The target is a peptidase S9 prolyl oligopeptidase catalytic domain-containing protein from the Patescibacteria group.

Target sequence, possibly a single domain: MYALRTRFKNGIVAEFLPPKKKSDKVIILCSGMPSVPAKTDLMEFFAKKNYWVFYPRYRGTWESGGRFLKVSPHKDILEIISQLPRGFKDLWSGKTYKIQPSKIYLLGSSFGGAAALLTSVNNRVTKVVAVSPVVDWRVKSKSEPVDWLCKFVKQAFGGAFRFSMADWNKLKNGKFYNPVSVVKKVNGKKIFIIHAKDDWVVNYKPVKKFTRETNSQLLLLKRGGHLSLSLLQKPQFYKKFKNFIDSK

Starting minibinder: MKFKRVLIFDENDNTIYFIRKLPDGSLVVRDFSTGKETPFELKADDDLLEFMEDYLESQKVKVSSITFQEQIRADFIYVKLVSGFSLLFVGQA

Structure prediction before any mutation:
């Protein structure tokens, strides 16, 4: 099955799959950066569990218009949420879809973990599951420091990521697109984080502090490296995901 | 369409290698475990996709899926392997 594609306001393109059986539950996959541009297996996995599944491209990335990091990437997720009940269409067939979501779940990893966590402040977000999320851009990554990452993205991805150096450098200021800046606004009951202690890309220590300060649920693994959302397809992790999603 | 860049990812989509074609036709491999770039001993023809396809066949690597997308801003070919590793070829669109 091929994912469908739609365009929301502000040029935000997203892949999506309808649920296998009728449902008003929504999953939005908040991608890492740089991202693999196809998540068909993961999308199909959740669509078969009767979720609407969206995999957006942030503004200025891949098919999406605009400029990357001109506005905080979590605002792209907010835009999608606001547009679901207003209608969107499959770009191939022209078929229009409209969703009045009963539940909205955000699943984010790495860079996209920040999008999910920041968006959780909005009362329309039911719950967030974040895997290896960035919570504080000011804590330097050993393997992927922000300046190095910028050069790598330009070199490896070229026109797939369109940003100015001024906008990119906002990641360093501690306020722009930075989950620790909204700790006091976060409802930790909405949040489940999975992280490995041996993660060489995103240090677990700021994440442990963030979960303590927000009273969020944390599954801290001894090993696993820099984990991704594909982890949730493994039975033992899907069970933990489902227990959290179904909890009050 | 010709591809000059391929990224190789582990099962968690972490980049483990970045291979790119230099203007002189030689290949450079960046190993993310060391951060070092070294020449690849074999030269690719004009198309890195064909080179990598032949190389994967020679190593009997099994492919589980191929996704192709032509876009105004960026073309890509994404190849998922049975091992859980993947390759992303990035165009210049």
């Amino acid at each position: 099955m091929y994912a469908l594609r739609t365009r929301f306001k502000n040029g935000i393109v997203a892949e999506f799959l309808p649920p296998k059986k009728k449902s008003d539950k929504v999953i939005i996959l908040c991608s890492g950066m740089p991202s693999v541009p196809a998540k068909t297996d993961l999308m199909e996995f959740f669509a078969k569990k009767n979720y609407w599944v969206f995999y957006p491209r942030y503004r200025g990335t891949w098919e999406s218009g605009g400029r990357f990091l001109k506005v905080s990437p979590h605002k792209d997720i907010l835009e999608i949420i606001s547009q679901l009940p207003r209608g969107f269409k499959d770009l191939w067939s022209g078929k229009t879809y409209k969703i009045q979501p009963s539940k909205i779940y955000l699943l984010g990893s790495s860079f996209g973990g920040a999008a999910a966590l920041l968006t959780s402040v909005n009362n329309r977000v039911t719950k967030v599951v974040a895997v290896s999320p960035v919570v504080d851009w000011r804590v330097k990554s050993k393997s992927e420091p922000v300046d190095w990452l910028c050069k790598f993205v330009k070199q490896a991805f070229g026109g797939a990521f369109r940003f100015s150096m001024a906008d990119w450098n906002k990641l360093k200021n501690g306020k722009f697109y930075n989950p620790v800046s909204v700790v006091k606004k976060v409802n930790g009951k909405k949040i489940f984080i999975i992280h490995a202690k041996d993660d060489w890309v995103v240090n677990y220590k700021p994440v442990k502090k963030f979960t303590r300060e927000t009273n969020s649920q944390l599954l801290l693994l001894k090993r696993g490296g820099h984990l991704s959302l594909s982890l949730l397809q493994k039975p033992q992790f899907y069970k933990k995901f489902k227990n959290f999603i179904d909890s009050k | 369409m010709k591809f000059k860049r391929v990224l190789i990812f582990d099962e968690n989509d972490n980049t483990i290698y970045f291979i790119r074609k230099l203007p002189d036709g030689s290949l450079v491999v960046r190993d993310f475990s060391t951060g070092k770039e070294t020449p690849f001993e074999l030269k690719a023809d004009d198309d890195l996709l064909e080179f990598m396809e032949d190389y994967l066949e020679s190593q009997k690597v099994k492919v589980s899926s191929i996704t192709f997308q032509e876009q105004i801003r960026a073309d890509f070919i994404y190849v998922k392997l049975v091992s859980g590793f993947s390759l992303l070829f990035v165009g210049q669109a």

All structures and binding effects here are computed rather than measured, so they may be mistaken.

## Candidate 1

Is binding impaired by Phe18→Ile and Val90→Trp, relative to the starting design, our reference?

Prediction: Yes, severely. In the binder's second strand, Phe18 lies against target Phe152, Gln155 and Ala156; isoleucine reaches only Phe152. Val90 only grazes the target, whereas tryptophan contacts its Trp62, Phe157 and Ala160 and hydrogen-bonds to its backbone. Binder Leu7 and Arg20 lose contacts, so the added bulk may unsettle the fit along the target's helix.

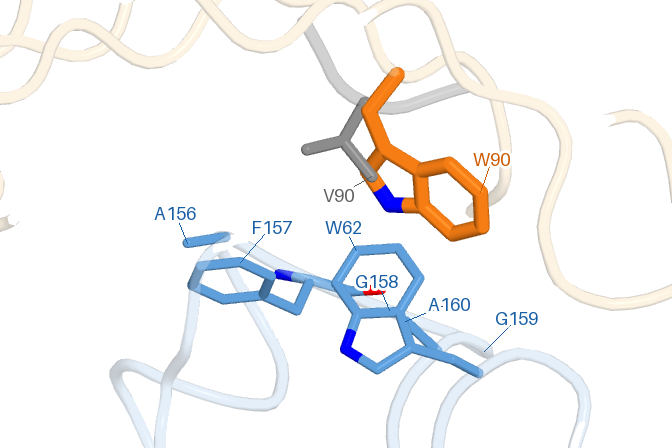
Val90→Trp near target Trp62, Phe157 and Ala160, with the old side chain gray, the new one orange and target residues blue. In every panel, a dashed line is a polar contact in that particular model; some don't hold up in repeat predictions, and the text doesn't count them.

## Candidate 2

If the binder carried Arg20→Thr and Arg73→Asn, would its binding get stronger?

Prediction: No, it would stay about the same. Threonine keeps little of the strand residue Arg20's contact with target Gln155. In a binder loop, Asn73 removes a positive charge beside target Arg162 and hydrogen-bonds to the backbone of target Trp62. Loss and gain may cancel, and the reference stays.

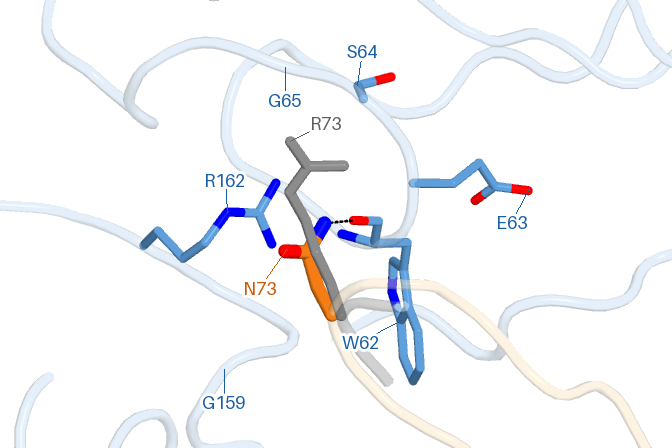
Arg73→Asn beside target Trp62 and Arg162.

## Candidate 3

Is the variant with Phe32→Lys and Phe76→Ile a stronger or weaker binder than the reference?

Prediction: Weaker. Lys32 keeps this loop position's contacts with target Trp148 and Phe152 and adds a salt bridge to target Glu144. On the sixth strand, Ile76 retains target Pro37 but loses Trp62. The new charge pair apparently cannot make up for two aromatic rings.

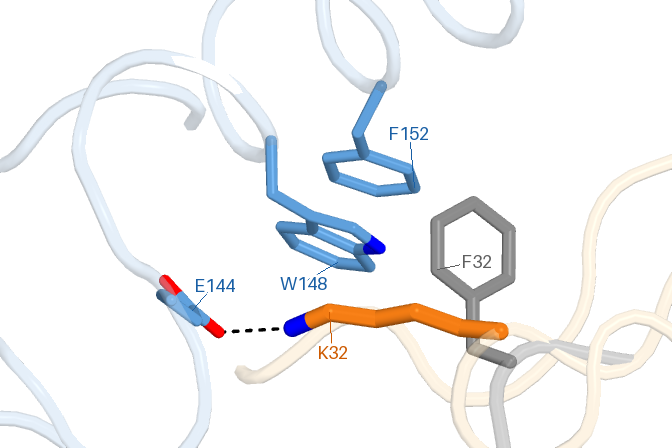
Phe32→Lys with target Glu144, Trp148 and Phe152, the old binder overlaid on the new pose.

## Candidate 4

Does the variant with Arg20→Ala and Arg73→Gln outperform the reference at binding?

Prediction: No, it underperforms. Ala20 loses target Gln155, and binder Arg30 loses its hydrogen bond to the same residue. Gln73 removes the like-charge pairing and touches target Gly159, but lacks the backbone bond asparagine made. Removing that repulsion seems too little to offset the losses.

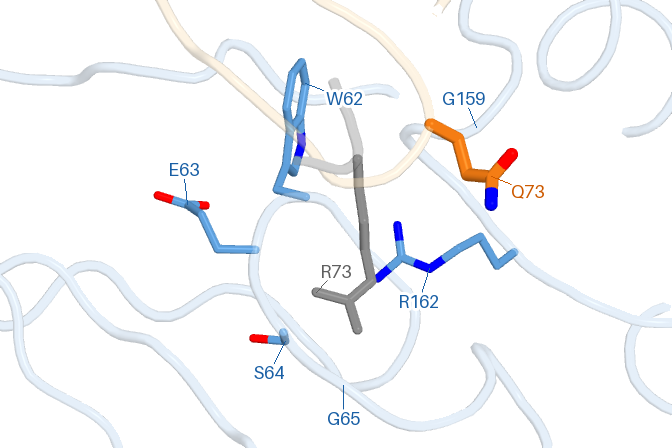
Arg73→Gln near target Trp62, Gly159 and Arg162.

## Candidate 5

Could you please tell me whether Asp13→Ser with Phe18→Leu loses or gains affinity?

Prediction: It loses a great deal, and no reliable pose emerges. Serine cannot reproduce the salt bridge from binder loop residue Asp13 to target Lys39, and leucine lacks Phe18's flat ring. Either could contribute, but the new contacts are unknown.

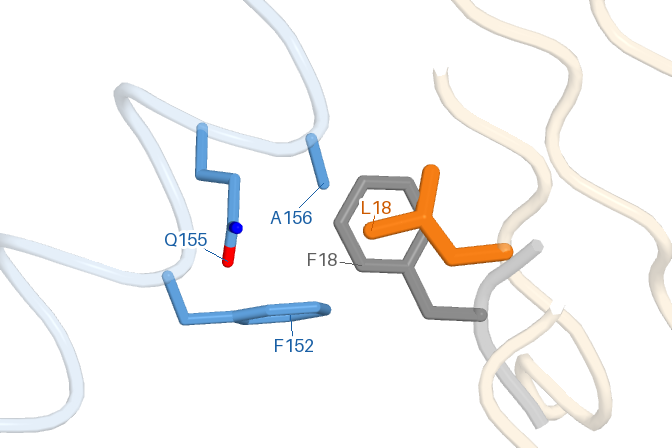
Phe18→Leu with target Phe152, Gln155 and Ala156.

## Candidate 6

Is binding impaired by Asp10→Asn and Asp13→Glu?

Prediction: Yes, greatly, and the binder's placement becomes uncertain. Glu13 preserves the charge that pairs with target Lys39. Asp10 has no lasting target contact, so the contacts do not explain the drop. It might help shape its own loop, as aspartates often do.

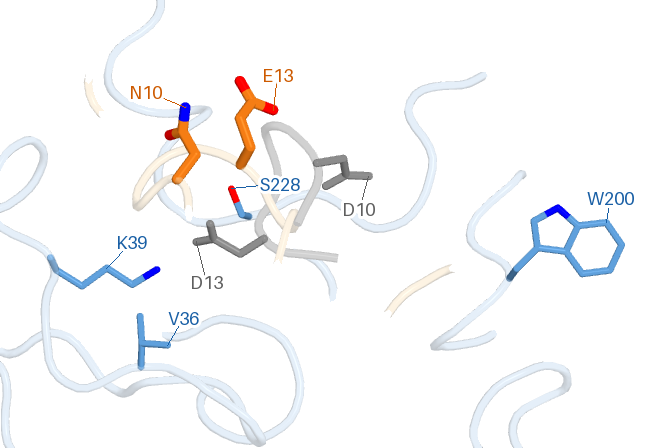
Asp10→Asn and Asp13→Glu near target Val36, Lys39 and Trp200.

## Candidate 7

Would the binder hold the target more tightly with Phe18→Leu and Arg73→Lys?

Prediction: No, binding would weaken sharply. Leu18 loses the ring's contacts with the target helix, while Lys73 touches target Trp62 but still places a positive charge near target Arg162. Binder Asn14 also loses target Trp200, and binder Arg30 its bond to Gln155, suggesting a wider loosening.

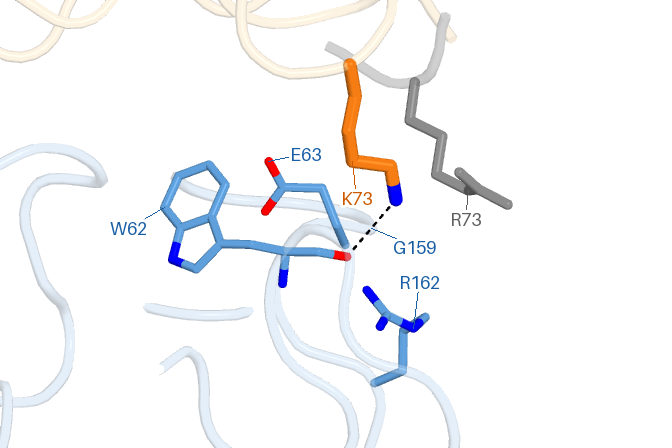
Arg73→Lys near target Trp62 and Arg162, with the old binder superimposed on the new pose.

## Candidate 8

Do Asp10→Tyr and Phe18→Ser make a stronger or weaker binder than the reference?

Prediction: Much weaker, with no dependable binding arrangement. Small, polar serine is unlikely to cover target Phe152 and Ala156 as Phe18 does. Tyrosine meanwhile replaces a compact acid in the binder's loop with a bulky ring. Their effects cannot be separated.

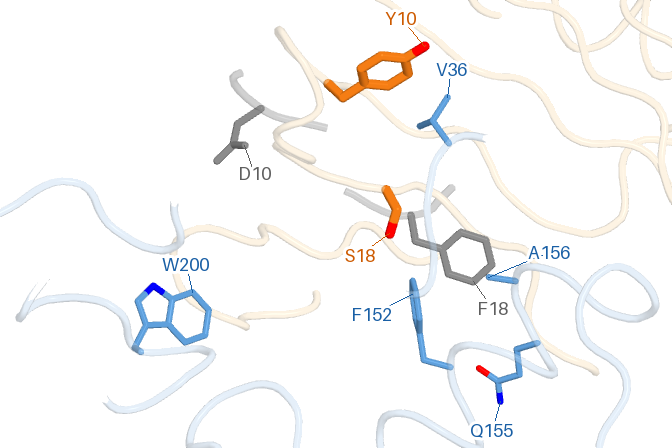
Phe18→Ser and Asp10→Tyr with target Val36, Phe152, Ala156 and Trp200.

## Candidate 9

Does the variant with Leu7→Ala and Gln71→Met bind better than the reference?

Prediction: No, it does worse. From the binder's first strand, Leu7 nestles against target Phe152, Ala156 and Phe157, and alanine loses all three. In a loop, Met71 adds target Trp62 to the existing Glu63 contact. That gain probably cannot repay the lost hydrophobic packing.

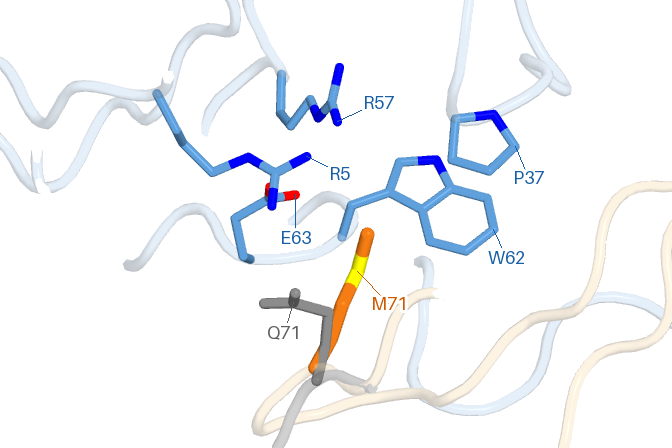
Gln71→Met beside target Trp62 and Glu63.

## Candidate 10

I'd be grateful to know: does Gln69→Leu with Leu88→Ala lose or gain affinity?

Prediction: It loses heavily. Leucine cannot make the strand residue Gln69's hydrogen bond to target Glu63. On the seventh strand, Ala88 gives up target Pro37 and Phe157 and merely brushes Val36. Binder Arg30 also loses its bond to target Gln155. Both polar and nonpolar losses plausibly contribute.

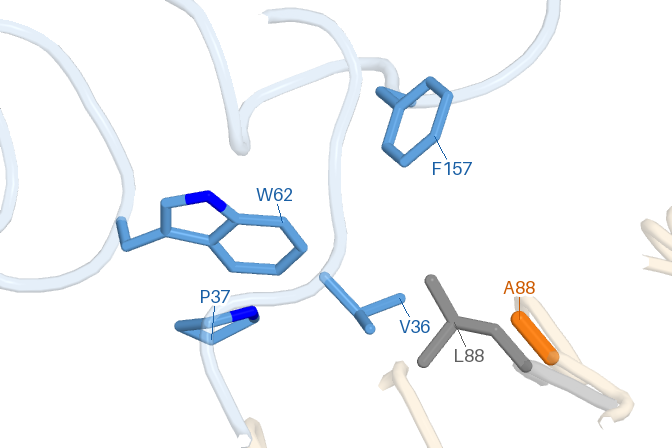
Leu88→Ala near target Val36, Pro37 and Phe157.

## Candidate 11

Is binding impaired by Phe18→Leu and Arg30→Ser?

Prediction: No, it is roughly preserved. Leu18 keeps only target Ala156, and Ser30, on the third strand, loses the hydrogen bond to target Gln155. New contacts may compensate: binder Phe9 reaches target Phe157, and binder Phe68 reaches target Tyr2 and Ala38. The reference stays, but position 18 apparently tolerates leucine in some settings.

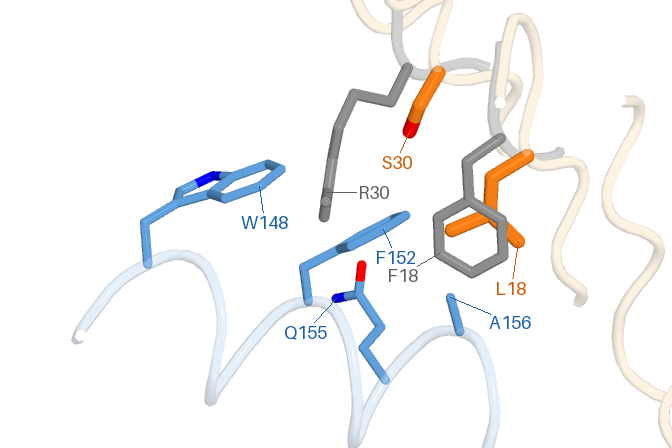
Phe18→Leu and Arg30→Ser with target Trp148, Phe152, Gln155 and Ala156.

## Candidate 12

If the binder carried Asp10→Asn and Arg20→Gly, would binding strengthen?

Prediction: No, it would weaken drastically, leaving no convincing pose. Glycine removes the side chain that meets target Gln155 and may destabilize the binder's strand. Asn10 appears in a second large drop, hinting that the aspartate matters despite lacking a steady target contact.

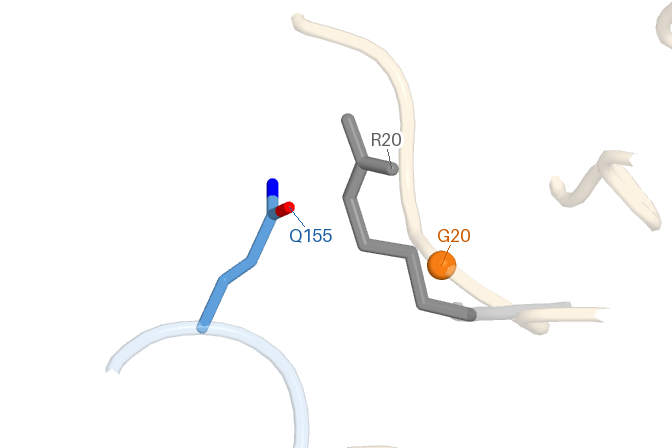
Arg20→Gly near target Gln155, with the variant overlaid on the reference pose.

## Candidate 13

Is the variant with Asp10→Glu and Leu88→Tyr stronger or weaker than the reference?

Prediction: Far weaker, and its position on the target is unresolved. Tyrosine may crowd the space Leu88 fills by target Pro37 and Phe157. Glu10 keeps its charge but is longer, so charge alone may not suffice in that loop.

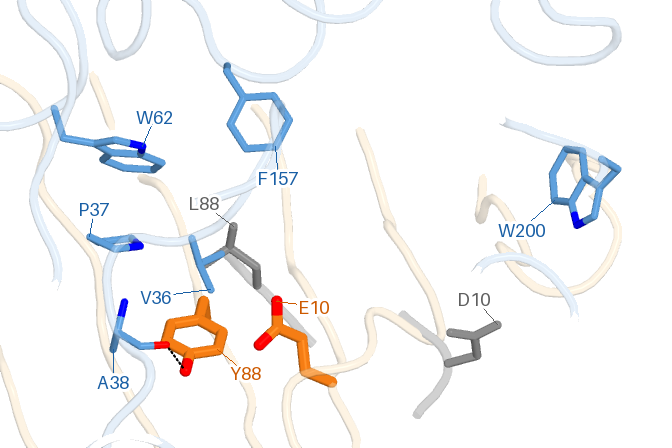
Leu88→Tyr and Asp10→Glu near target Val36, Pro37, Phe157 and Trp200.

## Candidate 14

Does the variant with Asn12→Asp and Leu88→Met outperform the reference?

Prediction: No, it falls short. In the binder's loop, Asp12 trades contact with target Leu227 for hydrogen bonds to the backbone and side chain of target Ser228. Met88 retains leucine's partners, target Pro37 and Phe157. These contacts offer no clear reason for the decline.

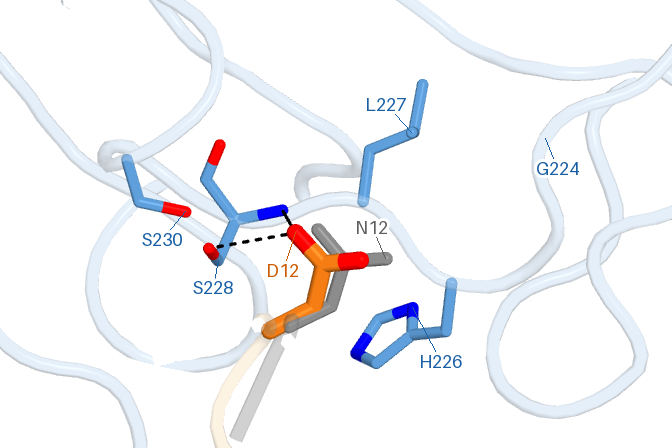
Asn12→Asp beside target Leu227 and Ser228.

## Candidate 15

Would you kindly tell me whether Asp13→Gln with Arg20→Lys loses or gains affinity?

Prediction: It loses substantially. Gln13 touches target Val36 and hydrogen-bonds to target Lys39 and the Ala38 backbone, but the salt bridge is gone. Lys20 scarcely reaches target Gln155, and binder Asn12, Asn14 and Arg30 lose contacts too. Neutral hydrogen bonds may be poor substitutes for the charge pair.

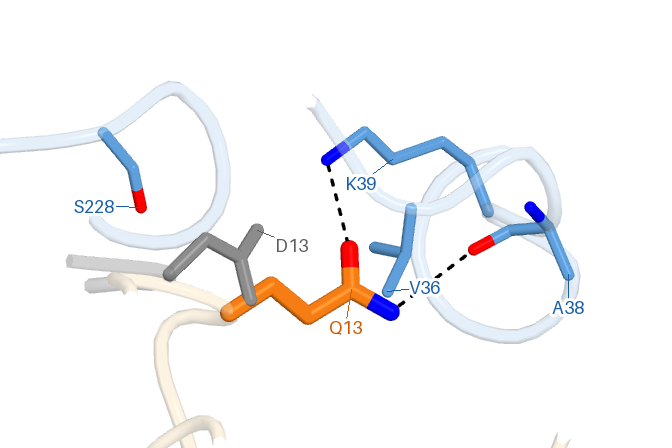
Asp13→Gln with target Val36, Ala38 and Lys39.

## Candidate 16

Is binding impaired by Asp13→Glu and Lys43→Arg?

Prediction: Not at all; it is enhanced. Glu13 keeps the salt bridge to target Lys39, perhaps at a more comfortable reach. Binder loop position 43 has no stable target contact before or after, so the source of the gain is unclear. Glu13's presence here casts further suspicion on Asn10 in candidate 6. Both mutations carry forward into the new reference.

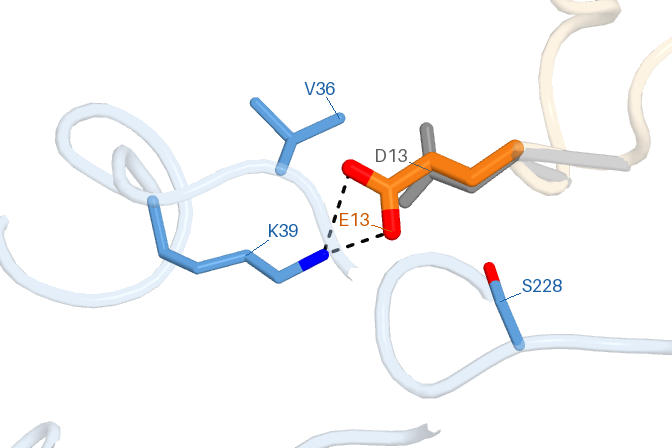
Asp13→Glu near target Val36 and Lys39.

## Candidate 17

If the new reference carried Ser64→Lys and Ala74→Trp, would its binding get stronger?

Prediction: Yes, it would. On the fifth strand, Lys64 forms a salt bridge with target Asp41, where serine had no steady partner. In a loop, Trp74 keeps alanine's contacts with target Trp62 and Ala160, adds Glu63 and Gly159, and hydrogen-bonds to the Trp62 backbone. Together these seem to outweigh contacts lost by binder Gln69 and Gln71, and both mutations are kept.

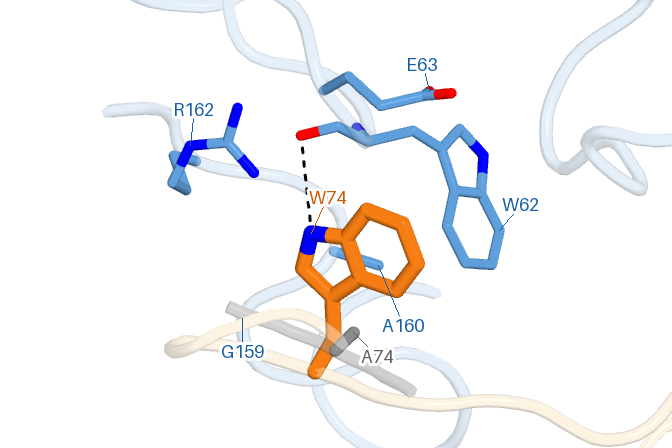
Ala74→Trp with target Trp62, Glu63, Gly159 and Ala160.

## What the predictions favor

The best design is candidate 17, which carries Asp13→Glu, Lys43→Arg, Ser64→Lys and Ala74→Trp. It is predicted to bind far better than the starting design, with a confidently modelled interface.

Final sequence: MKFKRVLIFDENENTIYFIRKLPDGSLVVRDFSTGKETPFELRADDDLLEFMEDYLESQKVKVKSITFQEQIRWDFIYVKLVSGFSLLFVGQA

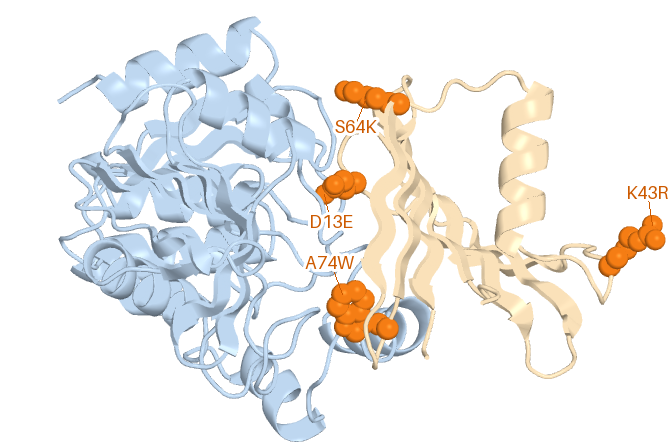
The final complex, with the target pale blue, the binder pale orange and side chains that differ from the start as orange spheres.

The predictions favor hydrophobic cover for the target's helical patch of Trp148, Phe152, Ala156 and Phe157, supplied by binder Leu7, Phe18, Phe32 and Leu88. Around target Val36, Pro37 and Trp62, they favor aromatic side chains: binder Phe9, Trp74, Phe76 and Tyr78.

Polar contacts complete the modelled interface. Target Lys39 suits an acid at binder position 13, and target Asp41 pairs with binder Lys64 and Lys80. Binder Arg5 and Arg30 hydrogen-bond to target Gln155, binder Gln69 to target Glu63, and binder Asn12 and Asn14 to the target loop spanning His226 to Ser228.

The predictions argue against shrinking binder Leu7, neutralizing position 13, or replacing Leu88 or Asp10, whose role remains unexplained. Replacing Phe18 is usually costly, though leucine is tolerated alongside Ser30. Because every candidate changes two residues, these preferences are inferences rather than isolated effects.